# Changes to a nanobody against a Flavobacteriaceae thiol-disulfide isomerase/thioredoxin

The target is a thiol-disulfide isomerase/thioredoxin from Flavobacteriaceae.

Target sequence: MMRYSFLIGIVFLMISCKKRVETQFSELALKETLVSIKGDTLQFNQVLKKYQGKKTLIDVWATWCGDCIKGMPKIVDLQKKYPNVNYLFISIDESLEDLQKGVKKYEVKGEHYLLPSKWEGDFSKFLDLSWIPRYLAIDEQGKILVFNEVDANAKEIQNALK

Starting nanobody, numbered sequentially like the target: QVKLQESGGGLVQPGGSLRLSCASSVPLSDFYLMGWYRQAPGKQRELVAGISPMGSTTYADSVKGRFTISRDDAKNTVFLQMNSLTTEDTAVYYCNAKAQDKYGRYDYWGQGTQVTVSS

This is the structural model for those sequences.
Amino acid sequence: MMRYSFLIGIVFLMISCKKRVETQFSELALKETLVSIKGDTLQFNQVLKKYQGKKTLIDVWATWCGDCIKGMPKIVDLQKKYPNVNYLFISIDESLEDLQKGVKKYEVKGEHYLLPSKWEGDFSKFLDLSWIPRYLAIDEQGKILVFNEVDANAKEIQNALK
Amino acid sequence: QVKLQESGGGLVQPGGSLRLSCASSVPLSDFYLMGWYRQAPGKQRELVAGISPMGSTTYADSVKGRFTISRDDAKNTVFLQMNSLTTEDTAVYYCNAKAQDKYGRYDYWGQGTQVTVSS
Repeated sequence: MMRYSFLIGIVFLMISCKKRVETQFSELALKETLVSIKGDTLQFNQVLKKYQGKKTLIDVWATWCGDCIKGMPKIVDLQKKYPNVNYLFISIDESLEDLQKGVKKYEVKGEHYLLPSKWEGDFSKFLDLSWIPRYLAIDEQGKILVFNEVDANAKEIQNALK
Repeated sequence: QVKLQESGGGLVQPGGSLRLSCASSVPLSDFYLMGWYRQAPGKQRELVAGISPMGSTTYADSVKGRFTISRDDAKNTVFLQMNSLTTEDTAVYYCNAKAQDKYGRYDYWGQGTQVTVSS
């Protein structure tokens, strides 16, 4: 007496979405245009050069971004804990006037620049920017230690800023 | 579901005025940019005016000094005051709103309202 059974196996493919990780800014990202809070135009590599020698936390944000504002107390805590770190705020606001109003309104302490290309420039393309707030941490030489975070309390941010 | 509804279009003589309204089904604070676009027959859709939540405005060169964009957050409404209209302003006018959430960025469009400037 022969018994045969057809087993239909469902193969579950565990699709692991690997987030892109970079350790160096691209040449195109480094040439991105920024505008200082006072209205001076410069490139991102020139901004990084000003802050060489210290670790830097980069916060990509906007004054209209509620999650960015909700995250500011965490940034204030980092500023108290790591006062020798540079805190670099790169805004995707529509205008310098909007940024100036928001920095005053929300009392955001740190180094402030407008990114006029907002979502569409080489800096944002390099980041694969789809969401703000976006945090990066870089070392004293400009090497990226944390490429993609959305929570300033993340373990990776804390470790990078020590 | 975000819905944008335009109103206030119509027929007007050259030199006349119209006020367009765009009512949003959600608070305007959900959007990081709102604006008006227009499309004349046989032409590409073009930006007319934009307004940020902080009140910053932009205008196409062809409408500067004649058109004023404004917002009323309490009424969830964006307005376009159009003065000194010419036949070149004849188009379908579309409301646009731009938003983000954790899944990405979105453009929302109204269905459009016809503006016709004609003797």

All structures and statements about binding here come from computation, not from measurement.

(1) The first mutant is G55S + K102R + R105K. In the nanobody's CDR2, G55 grazes target D98, while in CDR3, K102 rests against target W131 and R105 lies on target W119 and forms a salt bridge with target E120. Predicted binding is reduced, and the starting sequence remains the working design. The mutant cannot be placed reliably on the target. Both CDR3 changes conserve charge, so side-chain shape may matter, though G55S could equally be responsible.

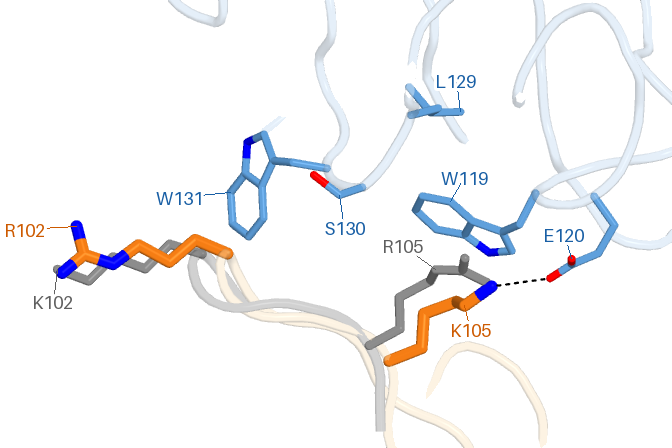
R105K and K102R near target W119, E120 and W131, with old side chains in gray, new ones in orange and target residues in blue. Each close-up shows one of several predicted models, with close polar atoms joined by dashes; the description keeps to bonds found in a majority of the models.

(2) In P53Y + S56T + Y103M, the nanobody's P53 (CDR2) only brushes target W64, S56 (CDR2) hydrogen-bonds to target S95, and Y103 (CDR3) has no lasting contact. The combination is predicted to stabilize the complex and becomes the working design. Y53 lies against target T63 and W64, T56 meets target E97 and hydrogen-bonds to target D98 and K101, and M103 has no steady partner. Nanobody Y32 and M54 gain contact with target E94 and T63, respectively, while nanobody S52 loses target E94 and Q100 loses target W131. The larger ring and new hydrogen bonds plausibly explain the gain, although no change is isolated.

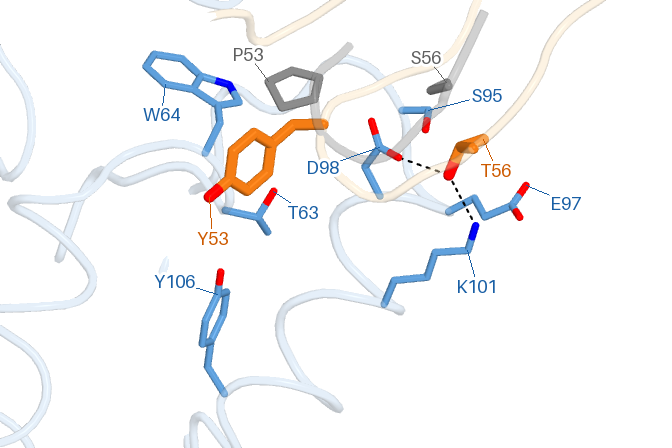
S56T and P53Y beside target T63, W64, E97, D98 and K101.

(3) G55Y + T56Q + K102L alters a glycine at the edge of target K101, the threonine bonded to target D98 and K101, and the lysine against target W131. These changes are expected to hurt badly and are dropped. No dependable binding mode emerges. Glutamine may be too long to reproduce the threonine's hydrogen bonds.

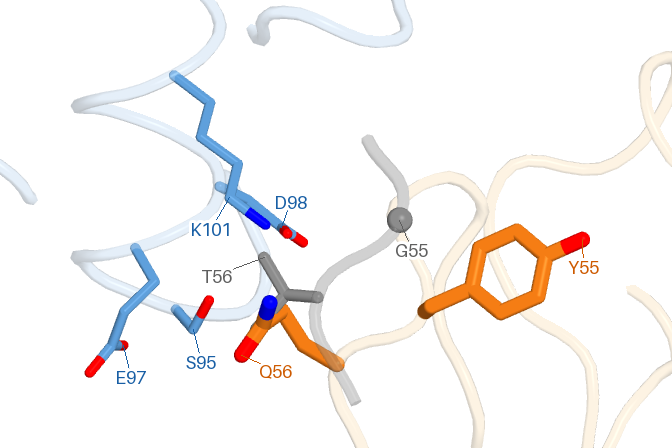
T56Q and G55Y with target S95, E97, D98 and K101.

(4) Next, Y53L + T56E + R105Q replaces the ring against target T63 and W64, the hydroxyl at target D98 and K101, and the arginine at target W119 and E120. Predicted binding is greatly reduced, so mutant 2 stays. The docking is uncertain, but glutamate could be repelled by target E97 and D98, and glutamine cannot form a salt bridge.

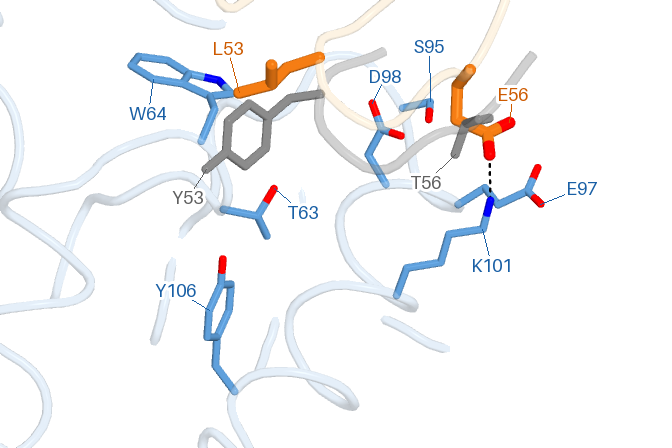
T56E and Y53L near target T63, W64, E97, D98 and K101.

(5) Y32F + S52G + T56D + R105S extends to CDR1, where nanobody Y32 touches target W64 and E94. Nanobody S52 and T56 both hydrogen-bond to target D98, and R105 pairs with target E120. The mutant is predicted to destabilize the complex strongly and is set aside. Its position is unresolved. Removing both hydroxyls from target D98 while adding a negative charge nearby is a plausible cause.

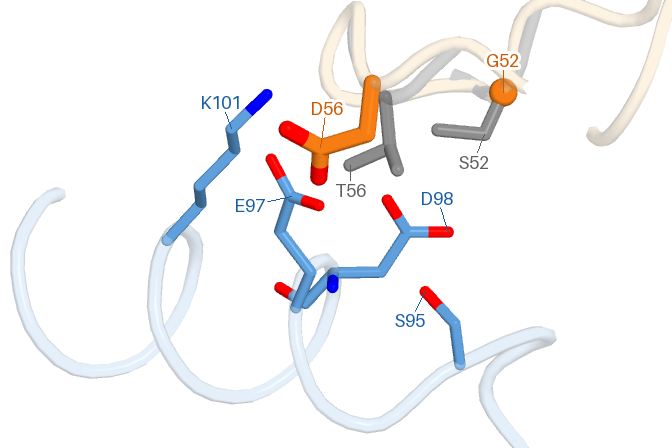
T56D and S52G, overlaid on the earlier design's pose, with target E97, D98 and K101.

(6) Before Y53W + G55Y + D101M, nanobody Y53 contacts target T63 and W64, G55 skims target K101, and D101 (CDR3) skims target W131. The set is expected to hurt and is not kept. W53 retains the tyrosine's partners and hydrogen-bonds to target T63, Y55 finds no steady partner, and M101 stays marginal. Nanobody M54 gains a backbone hydrogen bond to target K101 but leaves target T63, and Q100 regains target W131 and bonds to the backbone of target I132. Nanobody K102 loses target W131, and R105 loses its salt bridge. These mixed shifts do not clearly explain the result.

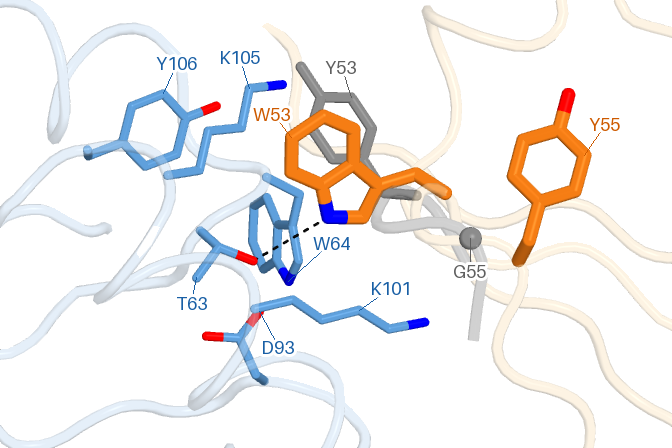
Y53W and G55Y near target T63, W64, K101 and K105.

(7) S52Q + G55W + T56H + Q100V changes both hydroxyl residues facing target D98, the glycine near target K101, and a CDR3 glutamine lying against target W64 and W119. Predicted binding falls sharply, leaving mutant 2 in place. No trustworthy arrangement is found. Larger side chains at nanobody positions 52 and 56 may crowd the target helix, and valine may fall short of the tryptophans.

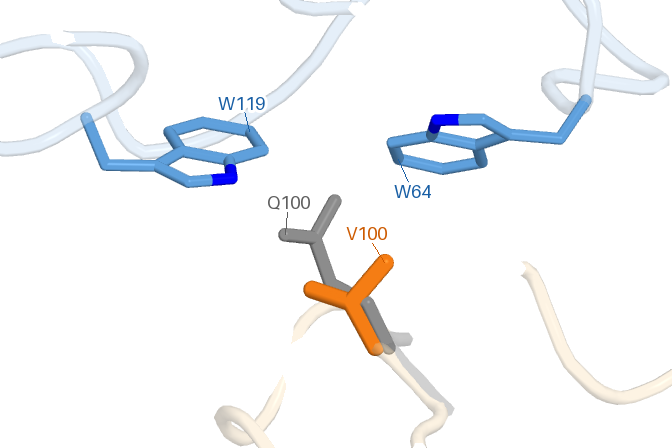
Q100V, overlaid on the earlier design's pose, with target W64 and W119.

(8) S52G + T56S trims the nanobody serine bonded to target D98 and the threonine that meets target E97, D98 and K101. The pair is predicted to destabilize the complex markedly and is discarded. G52 hardly reaches target D98. S56 still touches target E97 and hydrogen-bonds to target S95 and D98, but no longer to K101, and nanobody Y32 loses target E94. Serine's hydroxyl at 52, threonine's methyl at 56, or both probably help to seat CDR2.

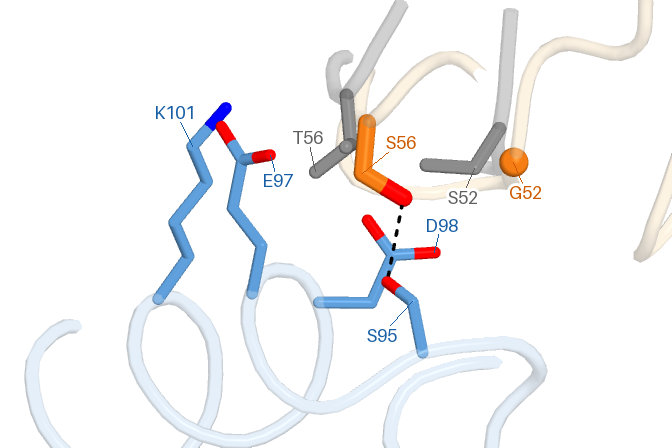
T56S and S52G with target S95, E97, D98 and K101.

(9) In Y32L + M54L, the outgoing tyrosine touches target W64 and E94, and the CDR2 methionine extends across target T63, D98, K101 and K105. This mutant is expected to hurt considerably, and mutant 2 stands. The model gives no firm placement. Branched leucine may fit poorly where flexible methionine follows the helix, although Y32L may contribute.

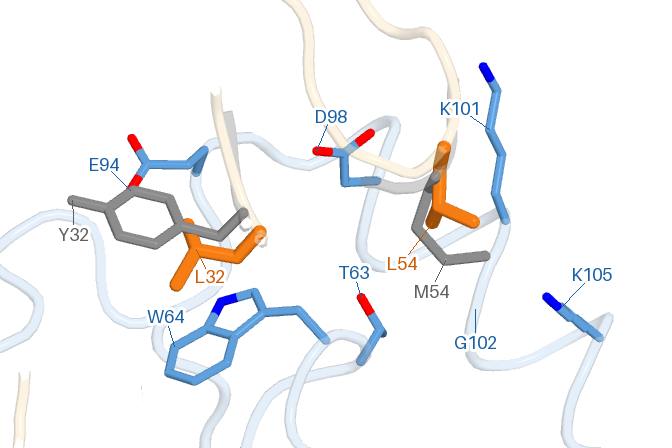
M54L and Y32L among target T63, W64, E94, D98, K101 and K105.

(10) Y53Q + M54E + G55E rewrites the CDR2 stretch that covers target T63, W64, D98, K101 and K105. Predicted binding is much reduced, and the changes are dropped. Contacts cannot be assigned with confidence. Despite the nearby target lysines, the glutamates may suffer from the charge of target D98 and the loss of nonpolar surface.

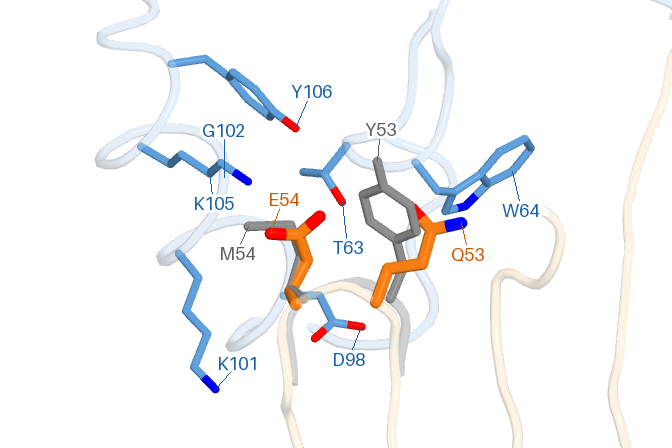
M54E and Y53Q, overlaid on the earlier design's pose, near target T63, W64, D98, K101 and K105.

(11) The next mutant is Y32I + L33K + G55F + Q100M. Nanobody Y32 contacts target W64 and E94, L33 (CDR1) grazes target E94, G55 grazes target K101, and Q100 meets target W64 and W119. Predicted binding is improved, making this the working design. I32 keeps the tyrosine's partners, K33 settles against target E94, M100 touches target W64, and F55 remains peripheral. The nanobody shifts, and its Y53 now hydrogen-bonds to target T63 and the backbone of T63 and W64. Lost are the R105 salt bridge and the contacts of nanobody M54 with target T63 and nanobody K102 with target W131. The anchored tyrosine and a positive charge near target E94 may outweigh these losses.

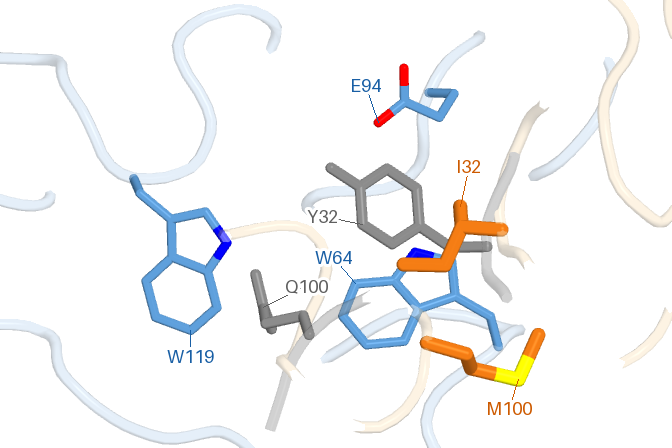
Y32I and Q100M with target W64, E94 and W119.

(12) I32Y + Y53G + M54F + R105L removes the isoleucine at target W64 and E94, the tyrosine bonded to target T63 and W64, and the methionine on target D98 and K101. It also removes the arginine that now touches target W119 and bonds to the backbone of target S130. A large destabilization is predicted, so mutant 11 is retained. No convincing complex is modelled. Tyrosine at 32 was accommodated earlier, which casts more suspicion on the other changes, particularly the loss of the ring at 53.

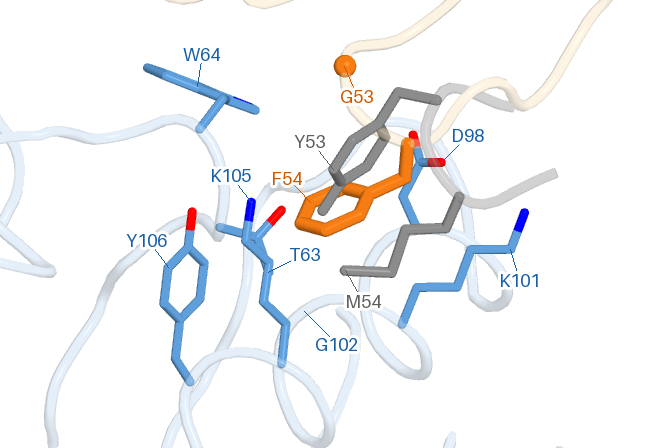
M54F and Y53G near target T63, W64, D98, K101 and K105.

(13) With I32R + S52K + M54L + F55L, the outgoing residues touch, in order, target W64 and E94, D98, D98 and K101, and the edge of K101. The changes are expected to hurt severely and are not adopted. The orientation is undetermined. Lysine complements target D98 in charge but may be too long for the serine's site, and M54L may again fit poorly.

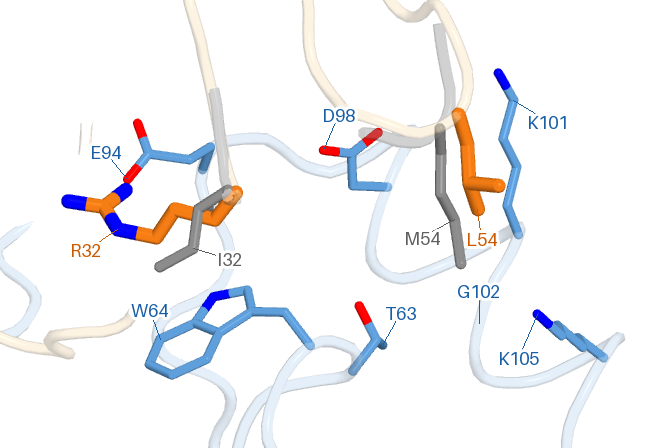
M54L and I32R, overlaid on the earlier design's pose, with target W64, E94, D98 and K101.

(14) S52N + Y53D + T56P replaces the CDR2 side chains that hydrogen-bond to target T63, W64, D98 and K101. Predicted binding drops steeply, and mutant 11 remains. The nanobody has no well-defined position. Aspartate probably cannot cover target W64 as tyrosine does, and proline offers no hydrogen-bond donor.

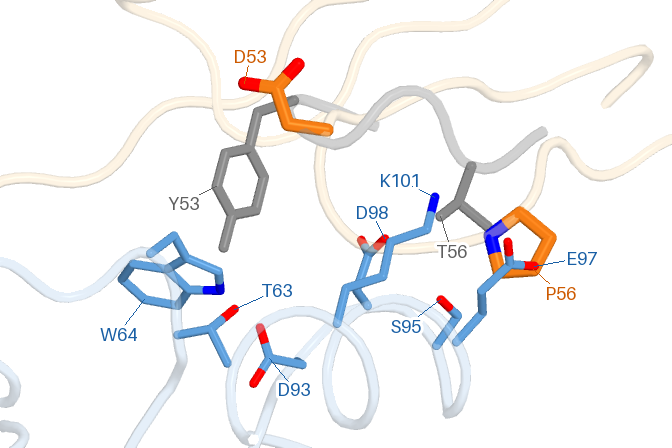
Y53D and T56P, overlaid on the earlier design's pose, near target T63, W64, D98 and K101.

(15) D30S + F55H changes a CDR1 aspartate with no persistent target contact and the phenylalanine at the fringe of target K101. The pair is expected to help and is carried forward. S30 likewise has no steady partner, and H55 only brushes target K101, so direct contacts do not explain the gain.

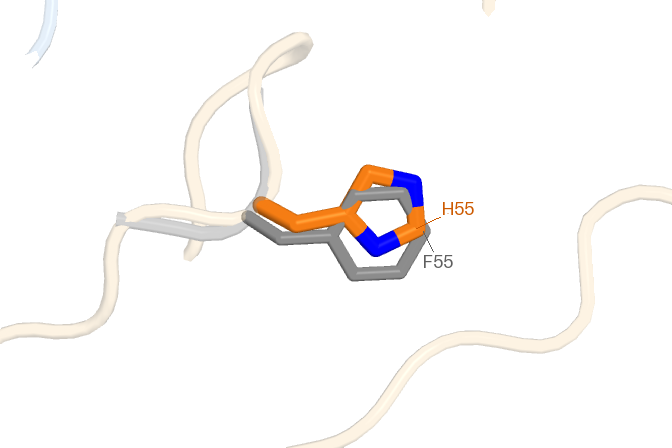
Close-up of F55H, with no target residue near enough to be drawn.

Mutant 15 is the best design overall, with a confidently modelled interface and predicted binding far better than at the start. It carries D30S + Y32I + L33K + P53Y + G55H + S56T + Q100M + Y103M.

Final nanobody: QVKLQESGGGLVQPGGSLRLSCASSVPLSSFIKMGWYRQAPGKQRELVAGISYMHTTTYADSVKGRFTISRDDAKNTVFLQMNSLTTEDTAVYYCNAKAMDKMGRYDYWGQGTQVTVSS

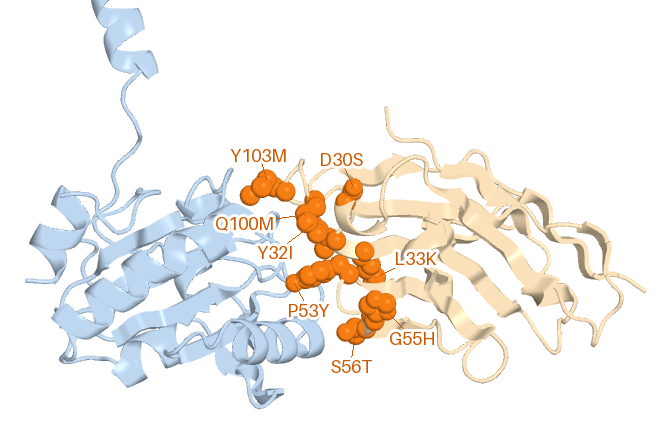
The final complex, with the target in pale blue, the nanobody in pale orange and side chains differing from the start as orange spheres.

The predictions favor a CDR2 with small hydroxyl residues, S52 and T56, bonded to target D98, a flexible M54 along target D98 and K101, and Y53 covering and hydrogen-bonding to target T63 and W64. They also favor nonpolar side chains around the target's tryptophans: nanobody I32 and M100 meet target W64, and in the final model M103 reaches target W64, W119, W131 and I132. Nanobody K33 and K98 lie against the acidic target E94, and R105 holds target W119 and S130, with no need for its original salt bridge. Peripheral position 55 can accept a ring. Because changes always came in groups, individual assignments remain inferences, but the predictions argue against acidic residues in CDR2, shorter or bulkier side chains at 52 and 56, nonaromatic residues at 53, and replacement of M54 or R105.